# Minibinder design against a DUF2487 domain-containing protein from Oceanobacillus

Target sequence: MKWTRVDLQKYEQAKEYIDTVIVPLAPFQIGALDATAKNADQYEILTLFARELEKELMGRIMLTPTYTYINSAERSEEAERLNQWTAHFNEQPFKQVLYISFDPSWRKIANDLEGEFIWLPTIPLKDAEPAAIKDMIRDQTMQTAELVKSFW

Starting binder: GEEDLEEIFRIFLKFRRLRRSFLRKYKNVQRNDGDDDDDDEDEKELIKLFKEFMRQYYPLTEELLEVFRRAGDPELYSRYMRRHERLERRLNQ

Computed backbone of the complex, before any changes:
Amino acid sequence: MKWTRVDLQKYEQAKEYIDTVIVPLAPFQIGALDATAKNADQYEILTLFARELEKELMGRIMLTPTYTYINSAERSEEAERLNQWTAHFNEQPFKQVLYISFDPSWRKIANDLEGEFIWLPTIPLKDAEPAAIKDMIRDQTMQTAELVKSFW
Amino acid sequence: GEEDLEEIFRIFLKFRRLRRSFLRKYKNVQRNDGDDDDDDEDEKELIKLFKEFMRQYYPLTEELLEVFRRAGDPELYSRYMRRHERLERRLNQ
């Protein structure tokens, strides 16, 4: 289930079956040209990937909007904000909260998150054809779906 | 019939073992004990692990396709056929 009006019309009927929330995490920055462009590419890929993951796992997950933070922000402070999101989710019958990201900086503080953190390898865009990028996203979606299922 | 269901069950047990092995290896790579670390090396290891999983998953999709072909379930056959063809392209790169 995605954060859209059409999907949410079904939430009350489906909420006992939707037991997992997935929150994508992506950094934002301006100023460092190559790093800014790389972050923008990774944000776009993560967003596409998260939608494919929701399709693969249809019927059990709620996919939130991508949580976006300043790249230089202290991850411990962002974790405190995310733990407020988890508190909000706990008002619903969710059994799992999963944070997914390409950003490795969450690894050091994953124990401070009230949920599970799934670190994923980036998908390179620089030299790849659009069709090859689509195949890479779909392959990684299938593989990540197996990781998500391991918590069920 | 009954033999097809038993074969599907055995194949899903193989998927379960593959998933468990993959998860154990994944957790070992993702674990960070606070070292200022080799995130680039760990990412290379994750990429290697994901490729290894794909290599093991591909033959299992072939086993499922054979069962779905015999059982005459065109929706499941089509779904797994598309997945199988994508994996084949990726593994042949």

All structures and binding outcomes here are computer predictions, not measurements.

## 1. Leu46Glu

Once Leu46Glu is in the sequence, predicted affinity is far lower. Leu46, in the binder's second helix, rests against the target's Trp119 and Pro121. The mutant has no reliable pose, plausibly because a carboxylate is costly to bury against these nonpolar rings. Leucine stays.

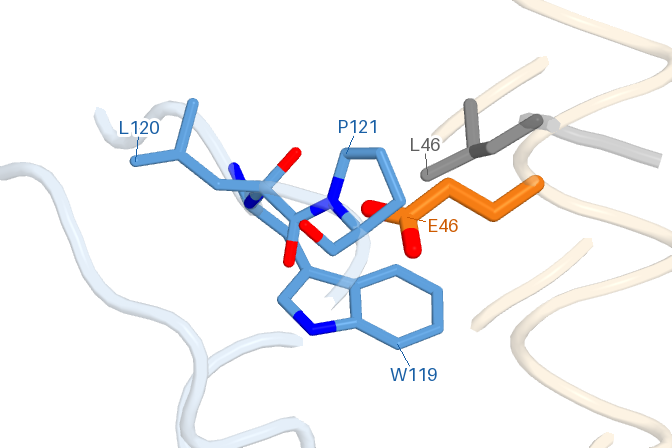
Leu46Glu beside target Trp119, Leu120 and Pro121, with the old side chain gray, the new one orange and target residues blue. The close-ups each come from a single predicted structure, whose polar contacts are dashed; the text goes by what most predictions agree on, which may be fewer bonds.

## 2. Leu46Tyr/Arg86Lys

Carrying Leu46Tyr/Arg86Lys, the binder is predicted to attach much less firmly. No dependable pose emerges. Tyrosine may be too bulky for leucine's place, while lysine may not reproduce the salt bridge from Arg86, in the third helix, to target Asp139. Either could be responsible, and neither is kept.

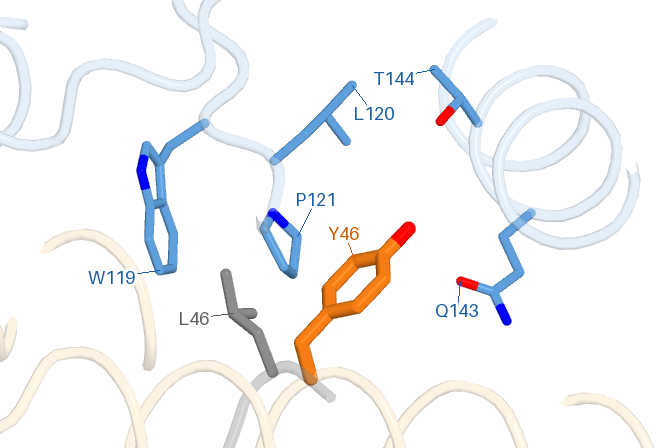
Leu46Tyr near target Trp119, Pro121 and Gln143.

## 3. Arg90Gln

The binder carrying Arg90Gln is predicted to bind better than the starting design. Arg90, in the third helix, touches target Met136 and forms a salt bridge with Asp139; glutamine only lies against Asp139. Meanwhile, binder Arg19 gains contact with target Lys149 and Ser150. These changes do not clearly explain the gain, but the salt bridge appears dispensable. Gln90 is carried forward.

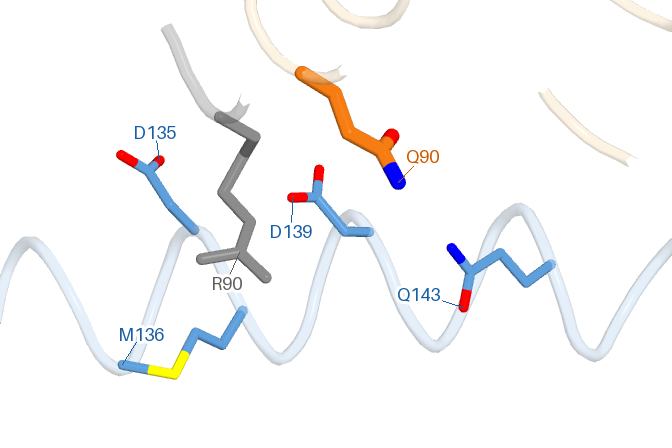
Arg90Gln with target Met136, Asp139 and Gln143.

## 4. Phe53His

With Phe53His, the binder is expected to bind more tightly than the best design so far. Phe53, in the second helix, leans on target Glu146. Histidine keeps that contact and adds a hydrogen bond, so a polar ring probably suits the carboxylate better. Binder Tyr57 and Arg83 lose their polar links to Glu146, while Phe22 gains contact with it. His53 is kept.

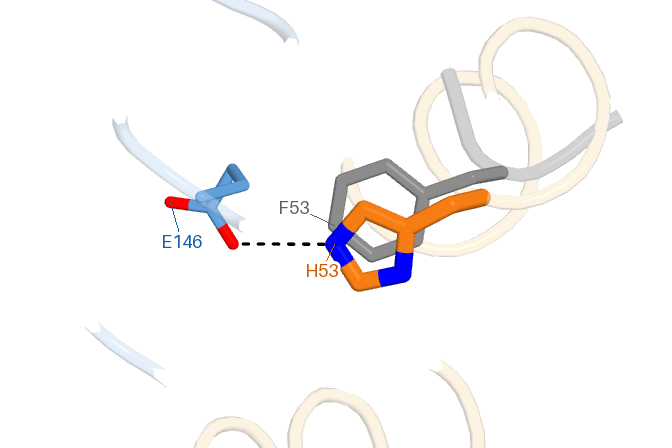
Phe53His next to target Glu146.

## 5. Arg19Gly

Predicted affinity drops after Arg19Gly. Arg19, in the first helix, forms a salt bridge with target Glu146 and touches Ser150 and the like-charged Lys149. Glycine offers only a backbone hydrogen bond to Ser150, and binder His53 loses its bond to Glu146. Those losses, and perhaps glycine's tendency to loosen helices, seem to outweigh any relief from repulsion. Arginine stays.

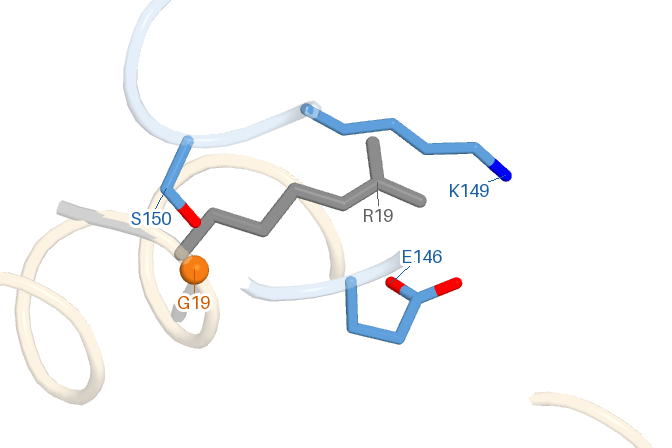
Arg19Gly with target Glu146, Lys149 and Ser150.

## 6. Arg83Asn

Once Arg83Asn is introduced, computed affinity is about the same. Arg83, in the third helix, pairs with target Glu56 but also sits near the positive Lys149. Asparagine only grazes Glu56, Arg138 and Met142, so an attraction and a repulsion may be disappearing together. The mutation is not adopted.

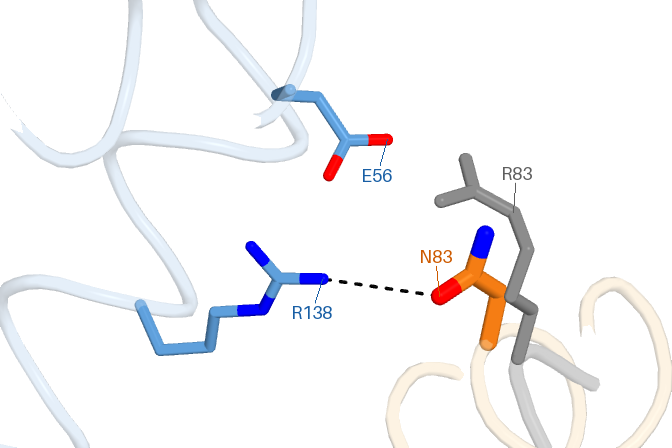
Arg83Asn near target Glu56 and Arg138.

## 7. Glu43Asp/Tyr57Phe

Carrying Glu43Asp/Tyr57Phe, the binder should attach about as firmly in the model. Both positions lie in the second helix. Like glutamate, Asp43 touches target Trp119 and Pro121 and hydrogen-bonds to the Thr122 backbone, though it loses the bond to that side chain. Phe57 meets target Glu146 as tyrosine does. Most contacts survive, which may explain the tie; neither mutation is kept.

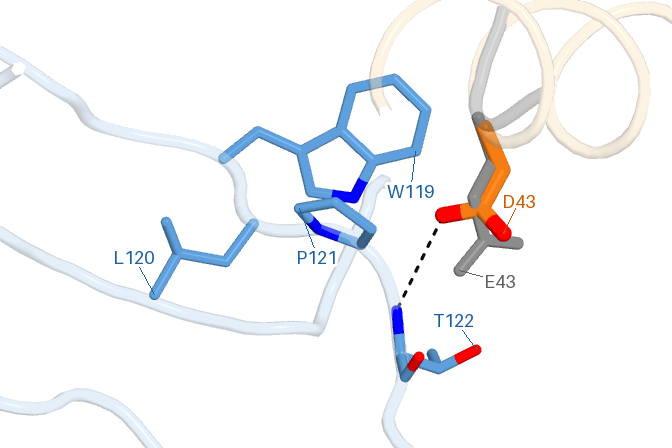
Glu43Asp beside target Trp119, Pro121 and Thr122.

## 8. Asp36Asn

The Asp36Asn mutant is predicted to bind like the best design so far. Asp36, in a binder loop, forms a salt bridge with target Lys108, whereas asparagine makes no lasting contact. The pair probably contributes little, as is common for charges on loops. Aspartate remains.

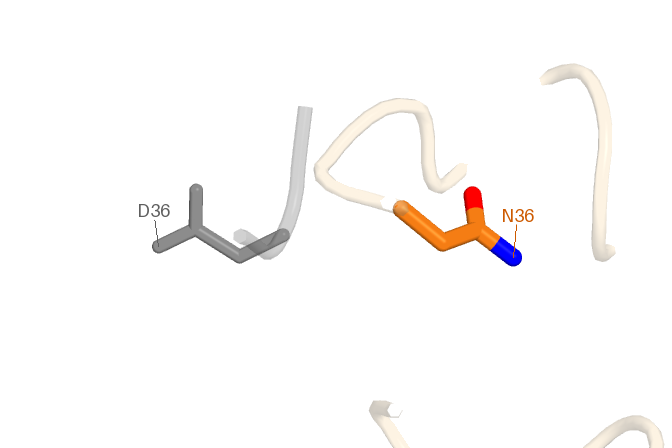
Asp36Asn, with the old binder laid onto the new pose and no target residue close enough to draw.

## 9. Phe22Ile

With Phe22Ile, the binder is expected to bind less tightly. Phe22, in the first helix, lies against target Glu146 and Leu147. The shorter, branched isoleucine apparently cannot reach them consistently. Nearby, binder Phe50 loses contact with Leu147, and His53 and Met54 lose interactions with Glu146. Phenylalanine stays.

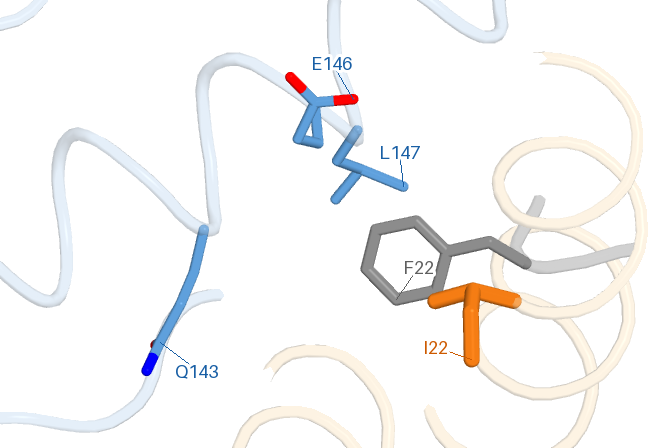
Phe22Ile with target Gln143, Glu146 and Leu147.

## 10. Tyr26His

Predicted affinity is essentially unchanged after Tyr26His. Tyr26, in the first helix, sits against target Ile118 and Leu147 and hydrogen-bonds to the backbone of Trp119, in a strand. Histidine preserves all of this and also touches Trp119, suggesting that another polar aromatic ring can do the job. Tyrosine is retained.

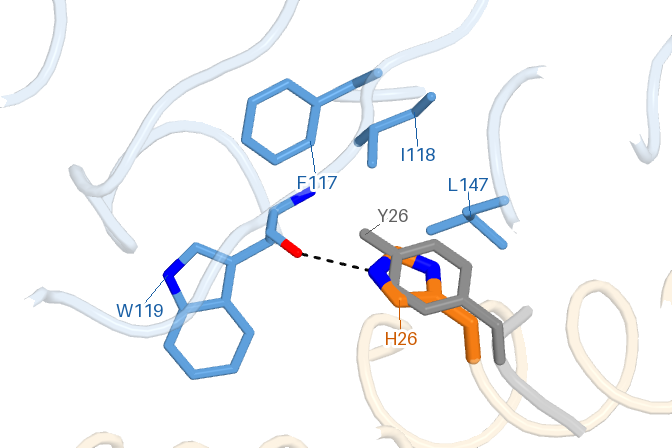
Tyr26His among target Ile118, Trp119 and Leu147.

## 11. Phe22Met

Once Phe22Met is in place, modelled affinity stays about level. Methionine maintains phenylalanine's contacts with target Glu146 and Leu147, which isoleucine loses. Reach therefore seems to matter more here than aromaticity. The mutation is not carried forward.

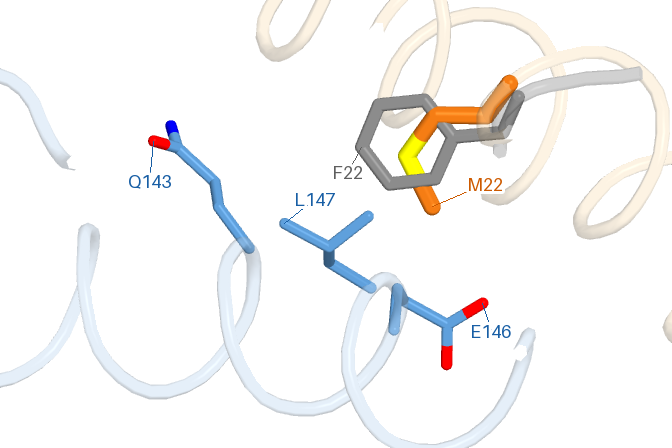
Phe22Met beside target Glu146 and Leu147.

## 12. Phe50Leu

Carrying Phe50Leu, the binder is predicted to attach with similar firmness. Phe50, in the second helix, touches target Leu120, Pro121, Gln143 and Leu147. Leucine keeps Pro121 and Gln143, while binder Leu46 picks up Leu120, perhaps compensating for the smaller side chain. Phenylalanine remains.

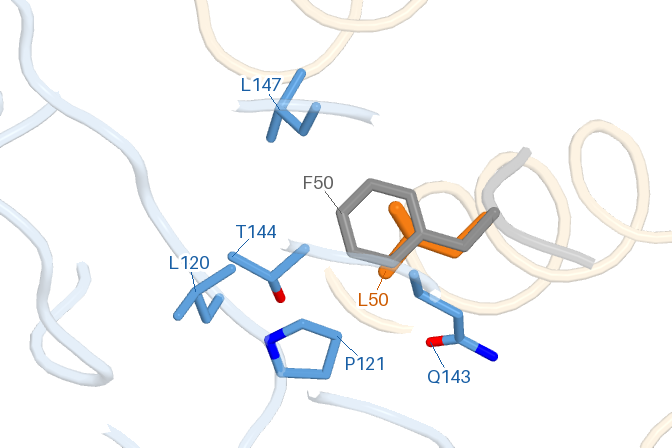
Phe50Leu with target Leu120, Pro121, Gln143 and Leu147.

## 13. Leu46Ile/Arg83Leu

The Leu46Ile/Arg83Leu mutant is predicted to bind better than the best design so far. Ile46 keeps leucine's contacts with target Trp119 and Pro121. Leu83 settles against target Met142, giving up arginine's salt bridge to Glu56 and its closeness to Lys149. Binder Arg86 takes over Glu56 while leaving Asp135, and Tyr57 regains its hydrogen bond to Glu146. The new hydrophobic contact may help, but neither mutation is tested alone. Both are carried forward.

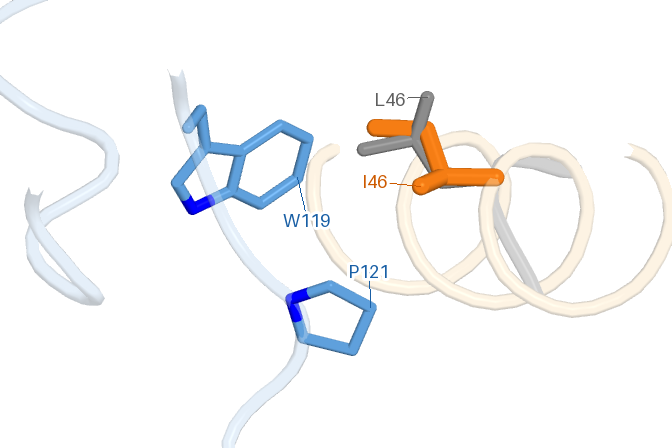
Leu46Ile against target Trp119 and Pro121.

## 14. Tyr26Met

With Tyr26Met, the binder is expected to bind more weakly. Methionine still touches target Leu147 but loses tyrosine's contact with Ile118 and its hydrogen bond to the Trp119 backbone. Binder Gln30 picks up a bond to that backbone, apparently without making up for the missing polar ring. Tyrosine stays.

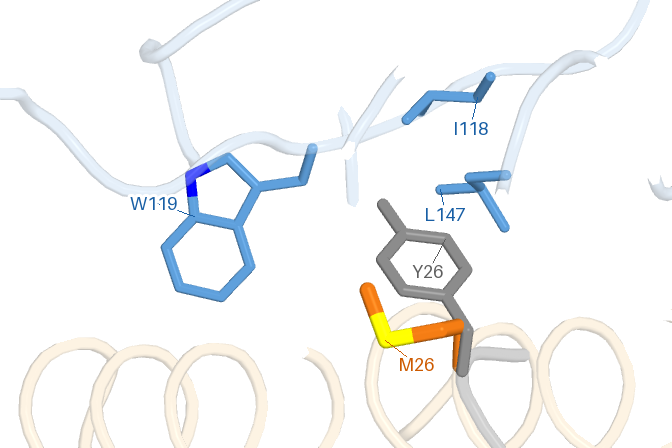
Tyr26Met near target Ile118, Trp119 and Leu147.

## 15. Tyr26Glu/Phe50Lys

Predicted affinity falls sharply after Tyr26Glu/Phe50Lys. No trustworthy pose is found. Both original rings touch target Leu147, with Tyr26 also on Ile118 and Phe50 on Leu120. Placing charges against this hydrophobic patch is probably costly, though the two effects cannot be separated. Both mutations are dropped.

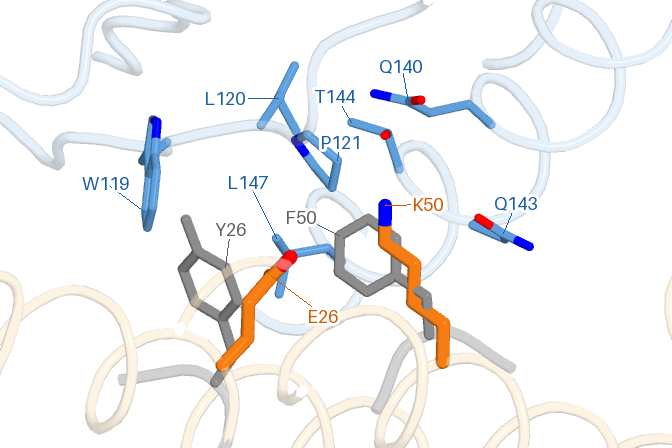
Tyr26Glu/Phe50Lys laid onto the earlier design's pose, near target Trp119, Leu120, Gln143 and Leu147.

## 16. Asp39Asn

Once Asp39Asn is made, computed affinity hardly moves. Asp39, in the second helix, touches target Pro104 and Trp119 and forms a salt bridge with Arg107. Asparagine keeps those contacts and hydrogen-bonds to Arg107 instead, so a neutral partner seems sufficient. Aspartate is retained.

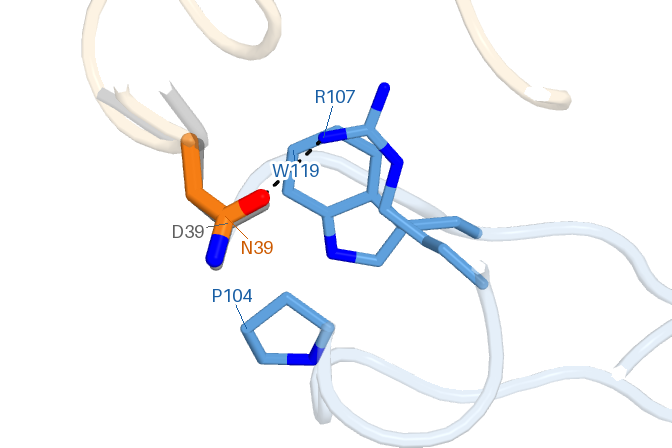
Asp39Asn with target Pro104, Arg107 and Trp119.

## 17. Tyr26Arg

Carrying Tyr26Arg, the binder is predicted to attach far less firmly. Arginine keeps the hydrogen bond to the target's Trp119 backbone and touches Leu147, but loses Ile118. The pose shifts, and binder Arg19 leaves target Lys149 and Ser150. The hydrogen bond alone seems insufficient: a long, charged chain probably fits this spot poorly compared with a neutral ring. Tyrosine stays.

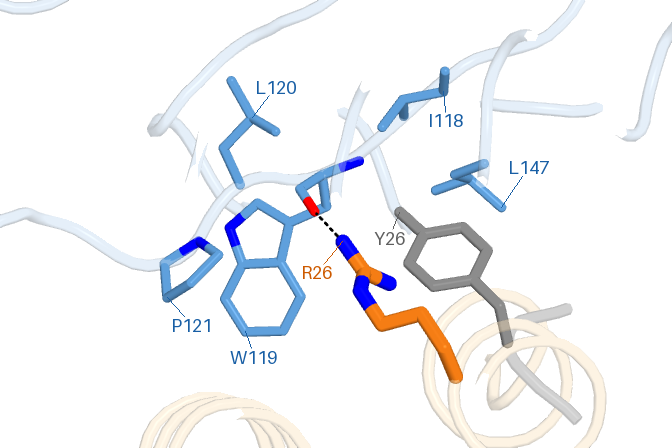
Tyr26Arg among target Ile118, Trp119, Pro121 and Leu147.

## The resulting design

The best design overall carries Leu46Ile/Phe53His/Arg83Leu/Arg90Gln. It is predicted to bind far better than the starting design, and its interface is modelled with confidence.

Final binder: GEEDLEEIFRIFLKFRRLRRSFLRKYKNVQRNDGDDDDDDEDEKEIIKLFKEHMRQYYPLTEELLEVFRRAGDPELYSRYMRLHERLERQLNQ

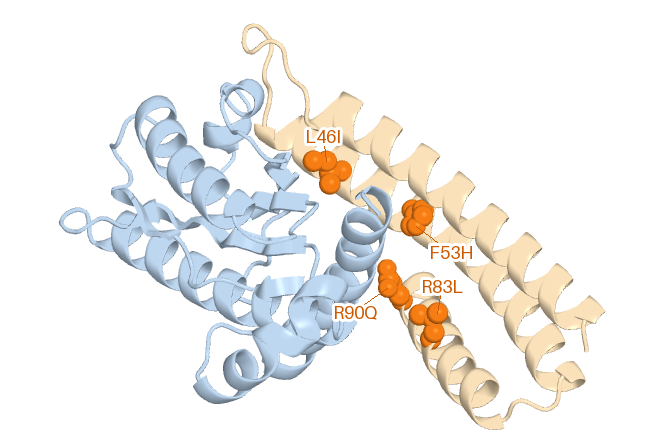
The final complex, with the target pale blue, the binder pale orange and side chains that differ from the start as orange spheres.

## What the target wants from a binder

The predictions favor uncharged side chains over the target's hydrophobic stretch from Ile118 to Pro121 and the adjoining Leu147. Binder position 26 does best with an aromatic ring that also hydrogen-bonds to the Trp119 backbone, either tyrosine or histidine. Position 22 needs the reach of phenylalanine or methionine, position 46 suits leucine or isoleucine, and position 50 accepts phenylalanine or leucine.

Around target Glu146, the predictions favor polar partners: binder Arg19 for a salt bridge and His53 for a hydrogen bond. In the third helix they favor a neutral Gln90 near target Asp139 and Gln143, and Leu83 on Met142, although its benefit is seen only alongside Ile46. The salt bridges from binder positions 36, 39, 83 and 90 each appear expendable.

The predictions argue against charge at positions 26 and 46, methionine at 26, isoleucine at 22 and glycine at 19. Tyrosine at 46 and lysine at 50 or 86 are suspect, but appear only in double mutants.